Side-chain swaps in a nanobody against a cyanovirin-N domain protein

The target is a cyanovirin-N domain-containing protein from Erythrobacteraceae, possibly just one domain of it. Its site combines a largely uncharged patch of beta strands with a neighbouring helix, loops and a charged rim.

Target sequence: MLFLSVLLAAPLANQAVDSQRYSGDCIYPPELAKRAPETLLLTCQRAEITATSIAFGLAGWDVETRFHGRFDGNRLDLDSVTLTNGRTVAVRGLCQVSYANSRVSTIACTAVSDAEGSLAVNFVRLG

Starting nanobody (VHH) sequence: EVQLVESGGGLVQAGGSLRLSCVASGIDDFYVYNAWYRQPPGNERDWVATIIIDELFYADSVKGRFTVSRDNAKNTLYLQMNSLEPEDTATYYCWDFFSQIWGQGTLVTVSS

The two are predicted to dock like this:
Amino acid sequence: MLFLSVLLAAPLANQAVDSQRYSGDCIYPPELAKRAPETLLLTCQRAEITATSIAFGLAGWDVETRFHGRFDGNRLDLDSVTLTNGRTVAVRGLCQVSYANSRVSTIACTAVSDAEGSLAVNFVRLG
Amino acid sequence: EVQLVESGGGLVQAGGSLRLSCVASGIDDFYVYNAWYRQPPGNERDWVATIIIDELFYADSVKGRFTVSRDNAKNTLYLQMNSLEPEDTATYYCWDFFSQIWGQGTLVTVSS
């Protein structure tokens, strides 16, 4: 019987590989998408988890938004976000990695910055 | 069990006040990104107010009359509603972004 502590940690520190990439969609209820003008809701089709970051991109991964911080279990406590234009801004917030059947199921992030307003992501894994 | 439960709704005359509560259970990061929405009878669910970390946002129709607040020790989100108008009549719903969960709603009826 294989006992993996997948439920306790999202970072790839328990693996030989620095990162793991997932396919899915960034999904929001219509009410939120229509009525959140002060919060940027990311569009995405890919997500990546590293030891110190979570990133989101489109299918081609031509550009990305990367949330940087420190993991505490399944929670990434955020310090900064690197935006699609390459600029990094300091933020407060967190990402939460959720698991179903010991597999990553969703990744949600919320970040606020004095300069850039608020960002939110709700990534739902497909397949 | 992950759950949001709204309370505090009722019948109130125009100009009156109500305070709604939303108690969360089984939600670890309830204090991060939460919102109030409302659904007037026969209409779509409309956004009312949002609290993200320490930032507050309000729909234009409720600015100056409604205040959202949070008590993290009690896992409770509040909506203080003052100067109520008949068009505020709706079922009010609590929302948590990280769990993607809605509460069951609490009805507010404002009579003229």

Target L94, T110, V112 and A120 lie in the patch, with K34, R75 and R92 around it. Numbering runs sequentially along each chain, and residues belong to the nanobody unless marked as the target's. All structures and binding outcomes here are computed, not measured.

1. Y33 in CDR1 rests against target T110 and A120. In CDR2, D54 forms a salt bridge with target R92, and F57 meets target E38. Is a variant with Y to K at position 33, D to T at 54 and F to A at 57 worth pursuing for binding? Result: No, it is predicted to bind far worse than the start. No reliable complex emerges. Losing two aromatic rings may be responsible, but the swaps cannot be judged separately.

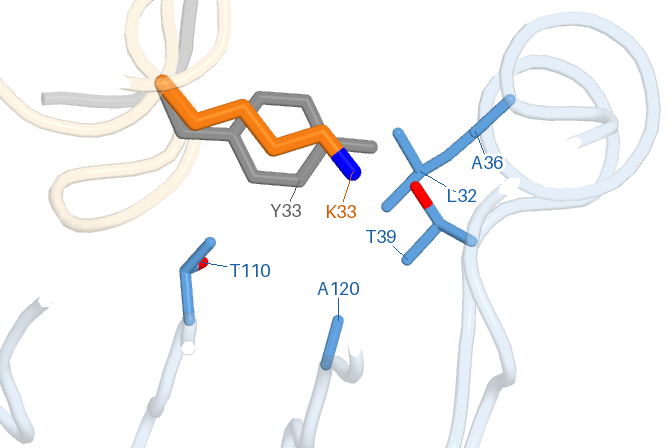
Y to K at position 33 near target T110 and A120, with the old side chain gray, the new one orange and target residues blue. Here and below, any dashes link polar atoms that lie close in one sampled model; some don't hold up in repeat predictions, and the text doesn't count them.

2. If we swap only D to A at position 54, giving up its salt bridge to target R92, do we lose affinity? Result: No, predicted affinity rises, making this the best design so far. Alanine only grazes the arginine, while framework Y37, D46 and W47 gain contacts with target K34. Releasing one charge pair may let the nanobody settle better elsewhere.

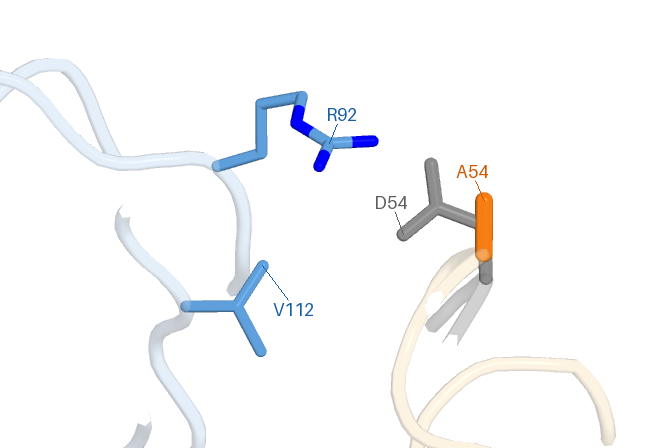
D to A at position 54, beside target R92 and V112.

3. Y33 touches target T110 and A120, F57 meets target A36 and E38, and F97 in CDR3 nestles against target L32 and A120 to N122. Is weaker binding expected from Y to R at position 33, F to H at 57 and F to R at 97? Result: Yes, far weaker binding is predicted. The variant cannot be placed with confidence, plausibly because two charged arginines now face a largely nonpolar surface.

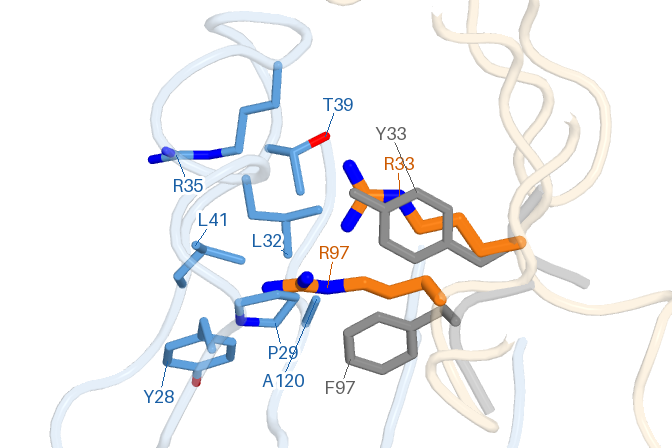
F to R at position 97 and Y to R at 33, laid onto the earlier pose near target Y28, L32 and A120.

4. D29 in CDR1 pairs with target R75 and touches target L94. Is D to E at position 29 worth pursuing? Result: No, modelled binding is far worse. The longer acid keeps both contacts, but Y37, D46 and W47 lose target K34, with D46 turning to target R35 and W47 reaching target P37. The cost may lie in this distant rearrangement more than in glutamate itself.

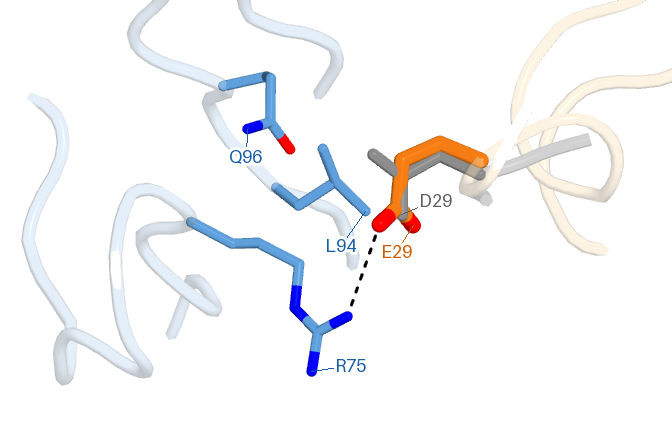
D to E at position 29, with target R75, L94 and Q96.

5. F57 lies against target loop residues A36 and E38. If we swap F to G at position 57, do we lose affinity? Result: Yes, predicted affinity falls steeply. No dependable binding arrangement is found. Glycine removes the whole side chain and loosens the backbone, and either effect could matter.

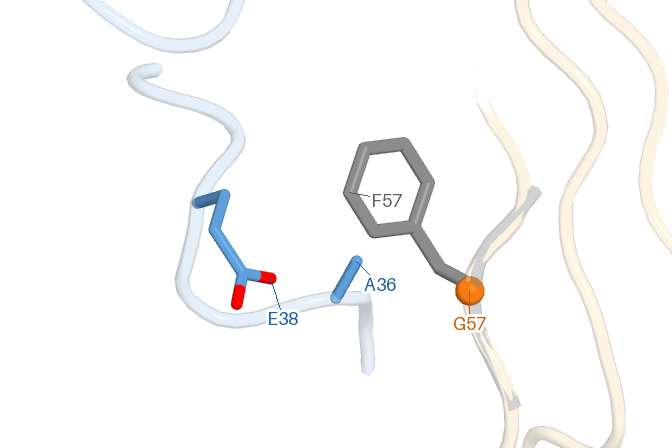
F to G at position 57, laid onto the earlier pose beside target A36 and E38.

6. Q100 in CDR3 contacts target N122. Would Q to H at position 100 be expected to bind less well than the best design so far? Result: Yes, much weaker binding is expected. The nanobody's placement becomes uncertain. A rigid ring may fit poorly where a flexible amide sits.

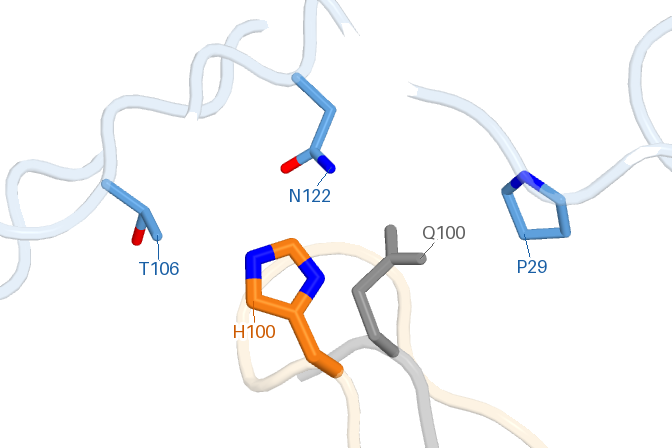
Q to H at position 100, near target P29, T106 and N122.

7. The F57 ring covers target A36 and E38. Is F to Y at position 57 worth pursuing for binding? Result: Yes, it is predicted to bind better, and it joins A54 in the best design so far. Tyrosine keeps both contacts, and I52 gains one with target S118. Its hydroxyl may suit this polar edge while its ring preserves the packing.

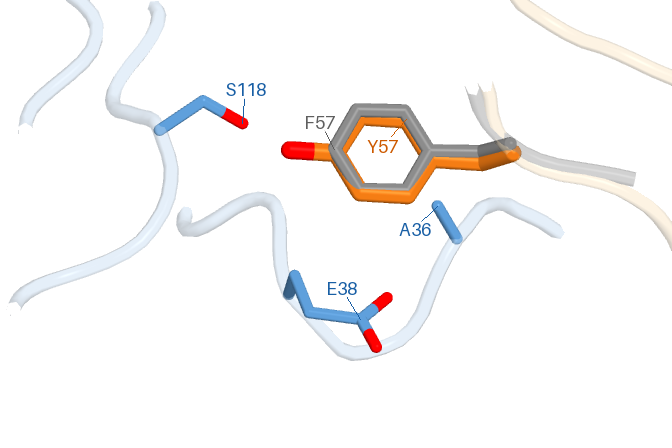
F to Y at position 57, with target A36, E38 and S118.

8. Y33 touches target T39, T110 and A120, and F97 spans target Y28, L32 and A120 to N122. E55 in CDR2 meets target V112, close to the like-charged target D114. If we swap Y to M at position 33, E to Y at 55 and F to Y at 97, do we lose affinity? Result: Yes, computed affinity falls. The nanobody shifts: M33 keeps only target T110, Y97 keeps only target N122, and Y55 meets target E38 and S118. The lost central packing probably outweighs any relief from charge repulsion.

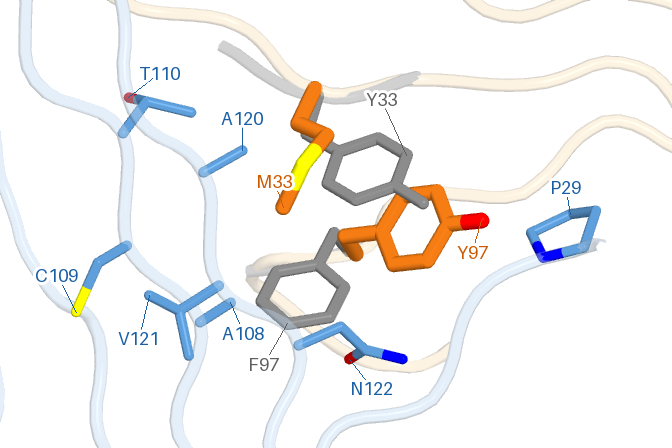
F to Y at position 97 and Y to M at 33 near target T110 and N122, with the old binder laid onto the new pose.

9. In CDR1, Y31 brushes target R75 and L94, and V32 sits on target L94 and T110. E55 touches target V112. Is weaker binding expected from Y to M at position 31, V to Y at 32 and E to W at 55? Result: Yes, far weaker binding is predicted. No trustworthy complex forms. The larger side chains at 32 and 55 may crowd the strands, though neither is tested alone.

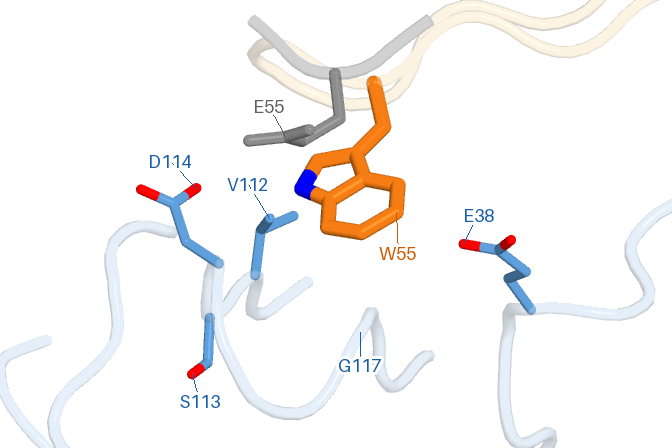
E to W at position 55, near target E38, V112 and D114.

10. I53 in CDR2 leans on target V112. Is I to A at position 53 worth pursuing? Result: No, predicted binding is far worse. The bound arrangement is no longer clear, suggesting that alanine is too short to maintain an important hydrophobic contact.

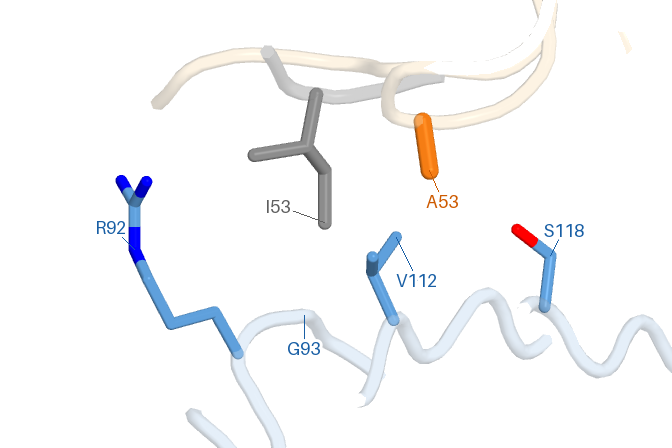
I to A at position 53, with target R92, G93 and V112.

11. Y31 makes only glancing contact with target R75 and L94. If we swap Y to D at position 31, do we lose affinity? Result: No, predicted affinity is about the same, and the swap is not kept. Aspartate finds no steady partner, so the ring it replaces seems to contribute little.

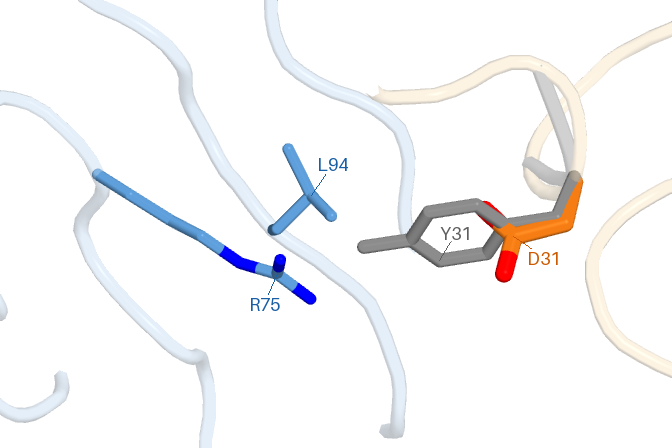
Y to D at position 31, beside target R75 and L94.

12. Y31 skims target R75 and L94, I53 contacts target V112, and A54 just reaches target R92. Is weaker binding expected from Y to D at position 31, I to V at 53 and A to D at 54? Result: No, better binding is expected, and all three enter the best design so far. V53 touches target R92 and V112, D54 restores its salt bridge, and D29 adds packing against target R75, while D31 still lacks a partner. Valine may make room for the aspartate whose removal helps in trial 2, but no single swap can take the credit.

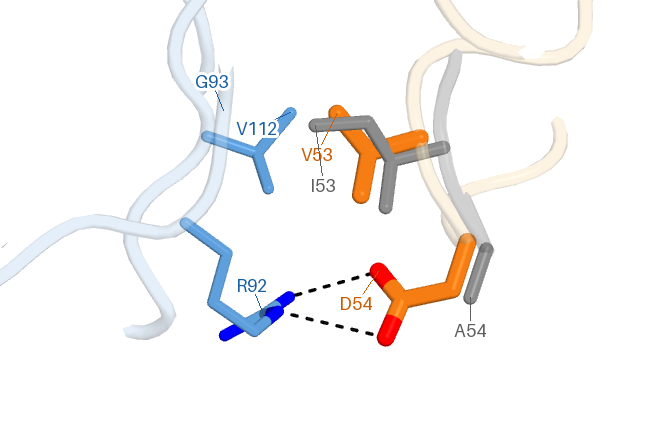
I to V at position 53 and A to D at 54, with target R92, G93 and V112.

13. V32 rests on target L94 and T110. Is V to G at position 32 worth pursuing for binding? Result: Yes, modelled binding improves, and the swap is carried forward. Glycine hardly reaches either residue, but D31 now forms a salt bridge with target R75, V53 reaches target G93, and F97 reaches target T110. A smaller, more flexible residue probably lets the loops draw closer.

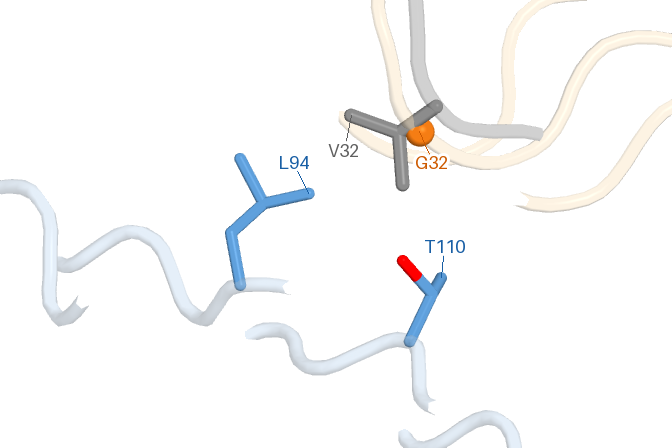
V to G at position 32, beside target L94 and T110.

14. D29 now pairs with target R75, touches target L94 and hydrogen-bonds to target Q96. If we swap D to E at position 29 in this setting, do we lose affinity? Result: No, computed affinity roughly holds, and D29 stays. Glutamate keeps the salt bridge and lies against the arginine, but loses the other two partners. The contrast with trial 4 suggests that this swap's cost depends on the surrounding sequence.

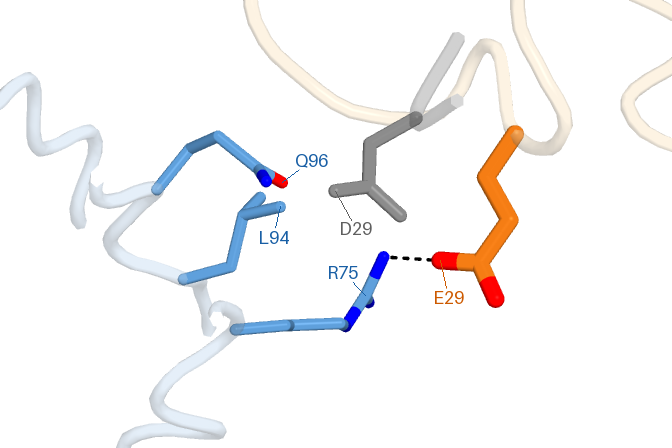
D to E at position 29, near target R75, L94 and Q96.

15. Y33 contacts target T110 and A120, I52 in CDR2 contacts target T39, V112 and S118, and Y57 contacts target A36 and E38. Is weaker binding expected from Y to K at position 33, I to V at 52 and Y to L at 57? Result: Yes, a large loss is predicted. No credible placement remains. As in trial 1, two rings disappear and a charge faces the patch, which may explain the similar outcome.

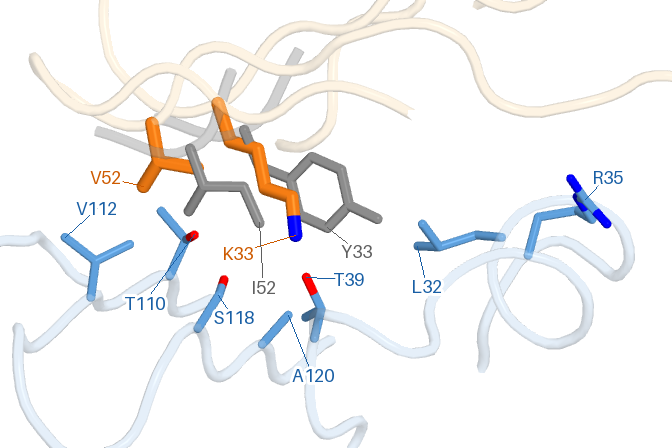
Y to K at position 33 and I to V at 52, near target T39, T110, V112 and A120.

16. D28 in CDR1 only grazes target Q96. Is D to Y at position 28 worth pursuing? Result: Not for binding, which is predicted to be essentially unchanged, so D28 stays. Tyrosine makes the same faint contact, suggesting a peripheral position.

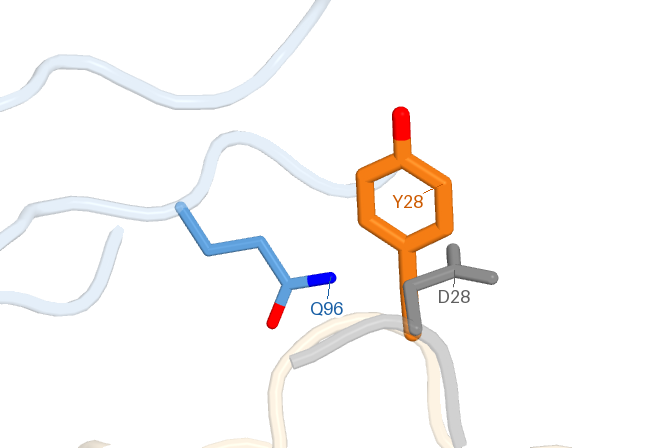
D to Y at position 28, beside target Q96.

17. Y33 meets target T110 and A120, I52 meets target T39, V112 and S118, and F97 lies among target Y28, L32, T110 and A120 to N122. If we swap Y to L at position 33, I to V at 52 and F to Y at 97, do we lose affinity? Result: Yes, predicted affinity drops sharply. L33 trades target A120 for target L32, and V52 loses target T39. Y97 hydrogen-bonds to the target V121 backbone but leaves target Y28 and N122, while Y37, D46 and W47 release target K34. The new contacts apparently cannot repay these losses.

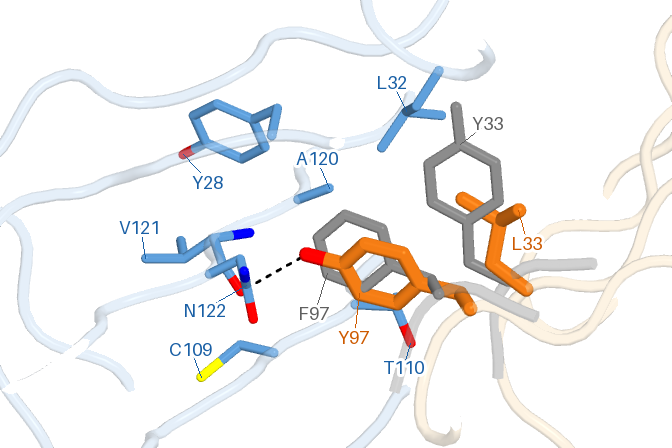
F to Y at position 97 and Y to L at 33, with target L32, T110, A120 and V121.

The best design overall comes from trial 13 and is predicted to bind far better than the start, with a confidently modelled interface. It carries Y to D at position 31, V to G at 32, I to V at 53 and F to Y at 57.

Final sequence: EVQLVESGGGLVQAGGSLRLSCVASGIDDFDGYNAWYRQPPGNERDWVATIIVDELYYADSVKGRFTVSRDNAKNTLYLQMNSLEPEDTATYYCWDFFSQIWGQGTLVTVSS

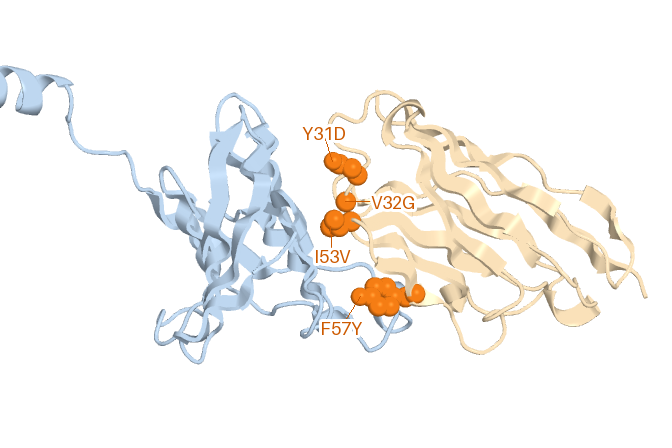
The final complex, with the target pale blue, the nanobody pale orange and side chains that differ from the start as orange spheres.

The predictions favor an aromatic centre: Y33 over target T110 and A120, F97 between the target's helix and strands, and F98, never varied here, against target L94, Q96 and A108 to T110. In CDR2 they favor branched hydrophobic side chains at 52 and 53 against target V112, and a ring at 57, preferably tyrosine. Glycine at 32 appears to help the loops settle.

Around that centre, they favor acids facing the target's basic rim: D29 and D31 at target R75, E44 and D46 at target K34, and D54 and E55 at target R92, although the value of D54 appears to depend on context. They argue against stripping the side chain at 53 or 57 and against histidine at 100. Charges at 33 or 97, tyrosine at 97 and large rings at 32 or 55 also look unfavorable, though that evidence comes only from combined swaps.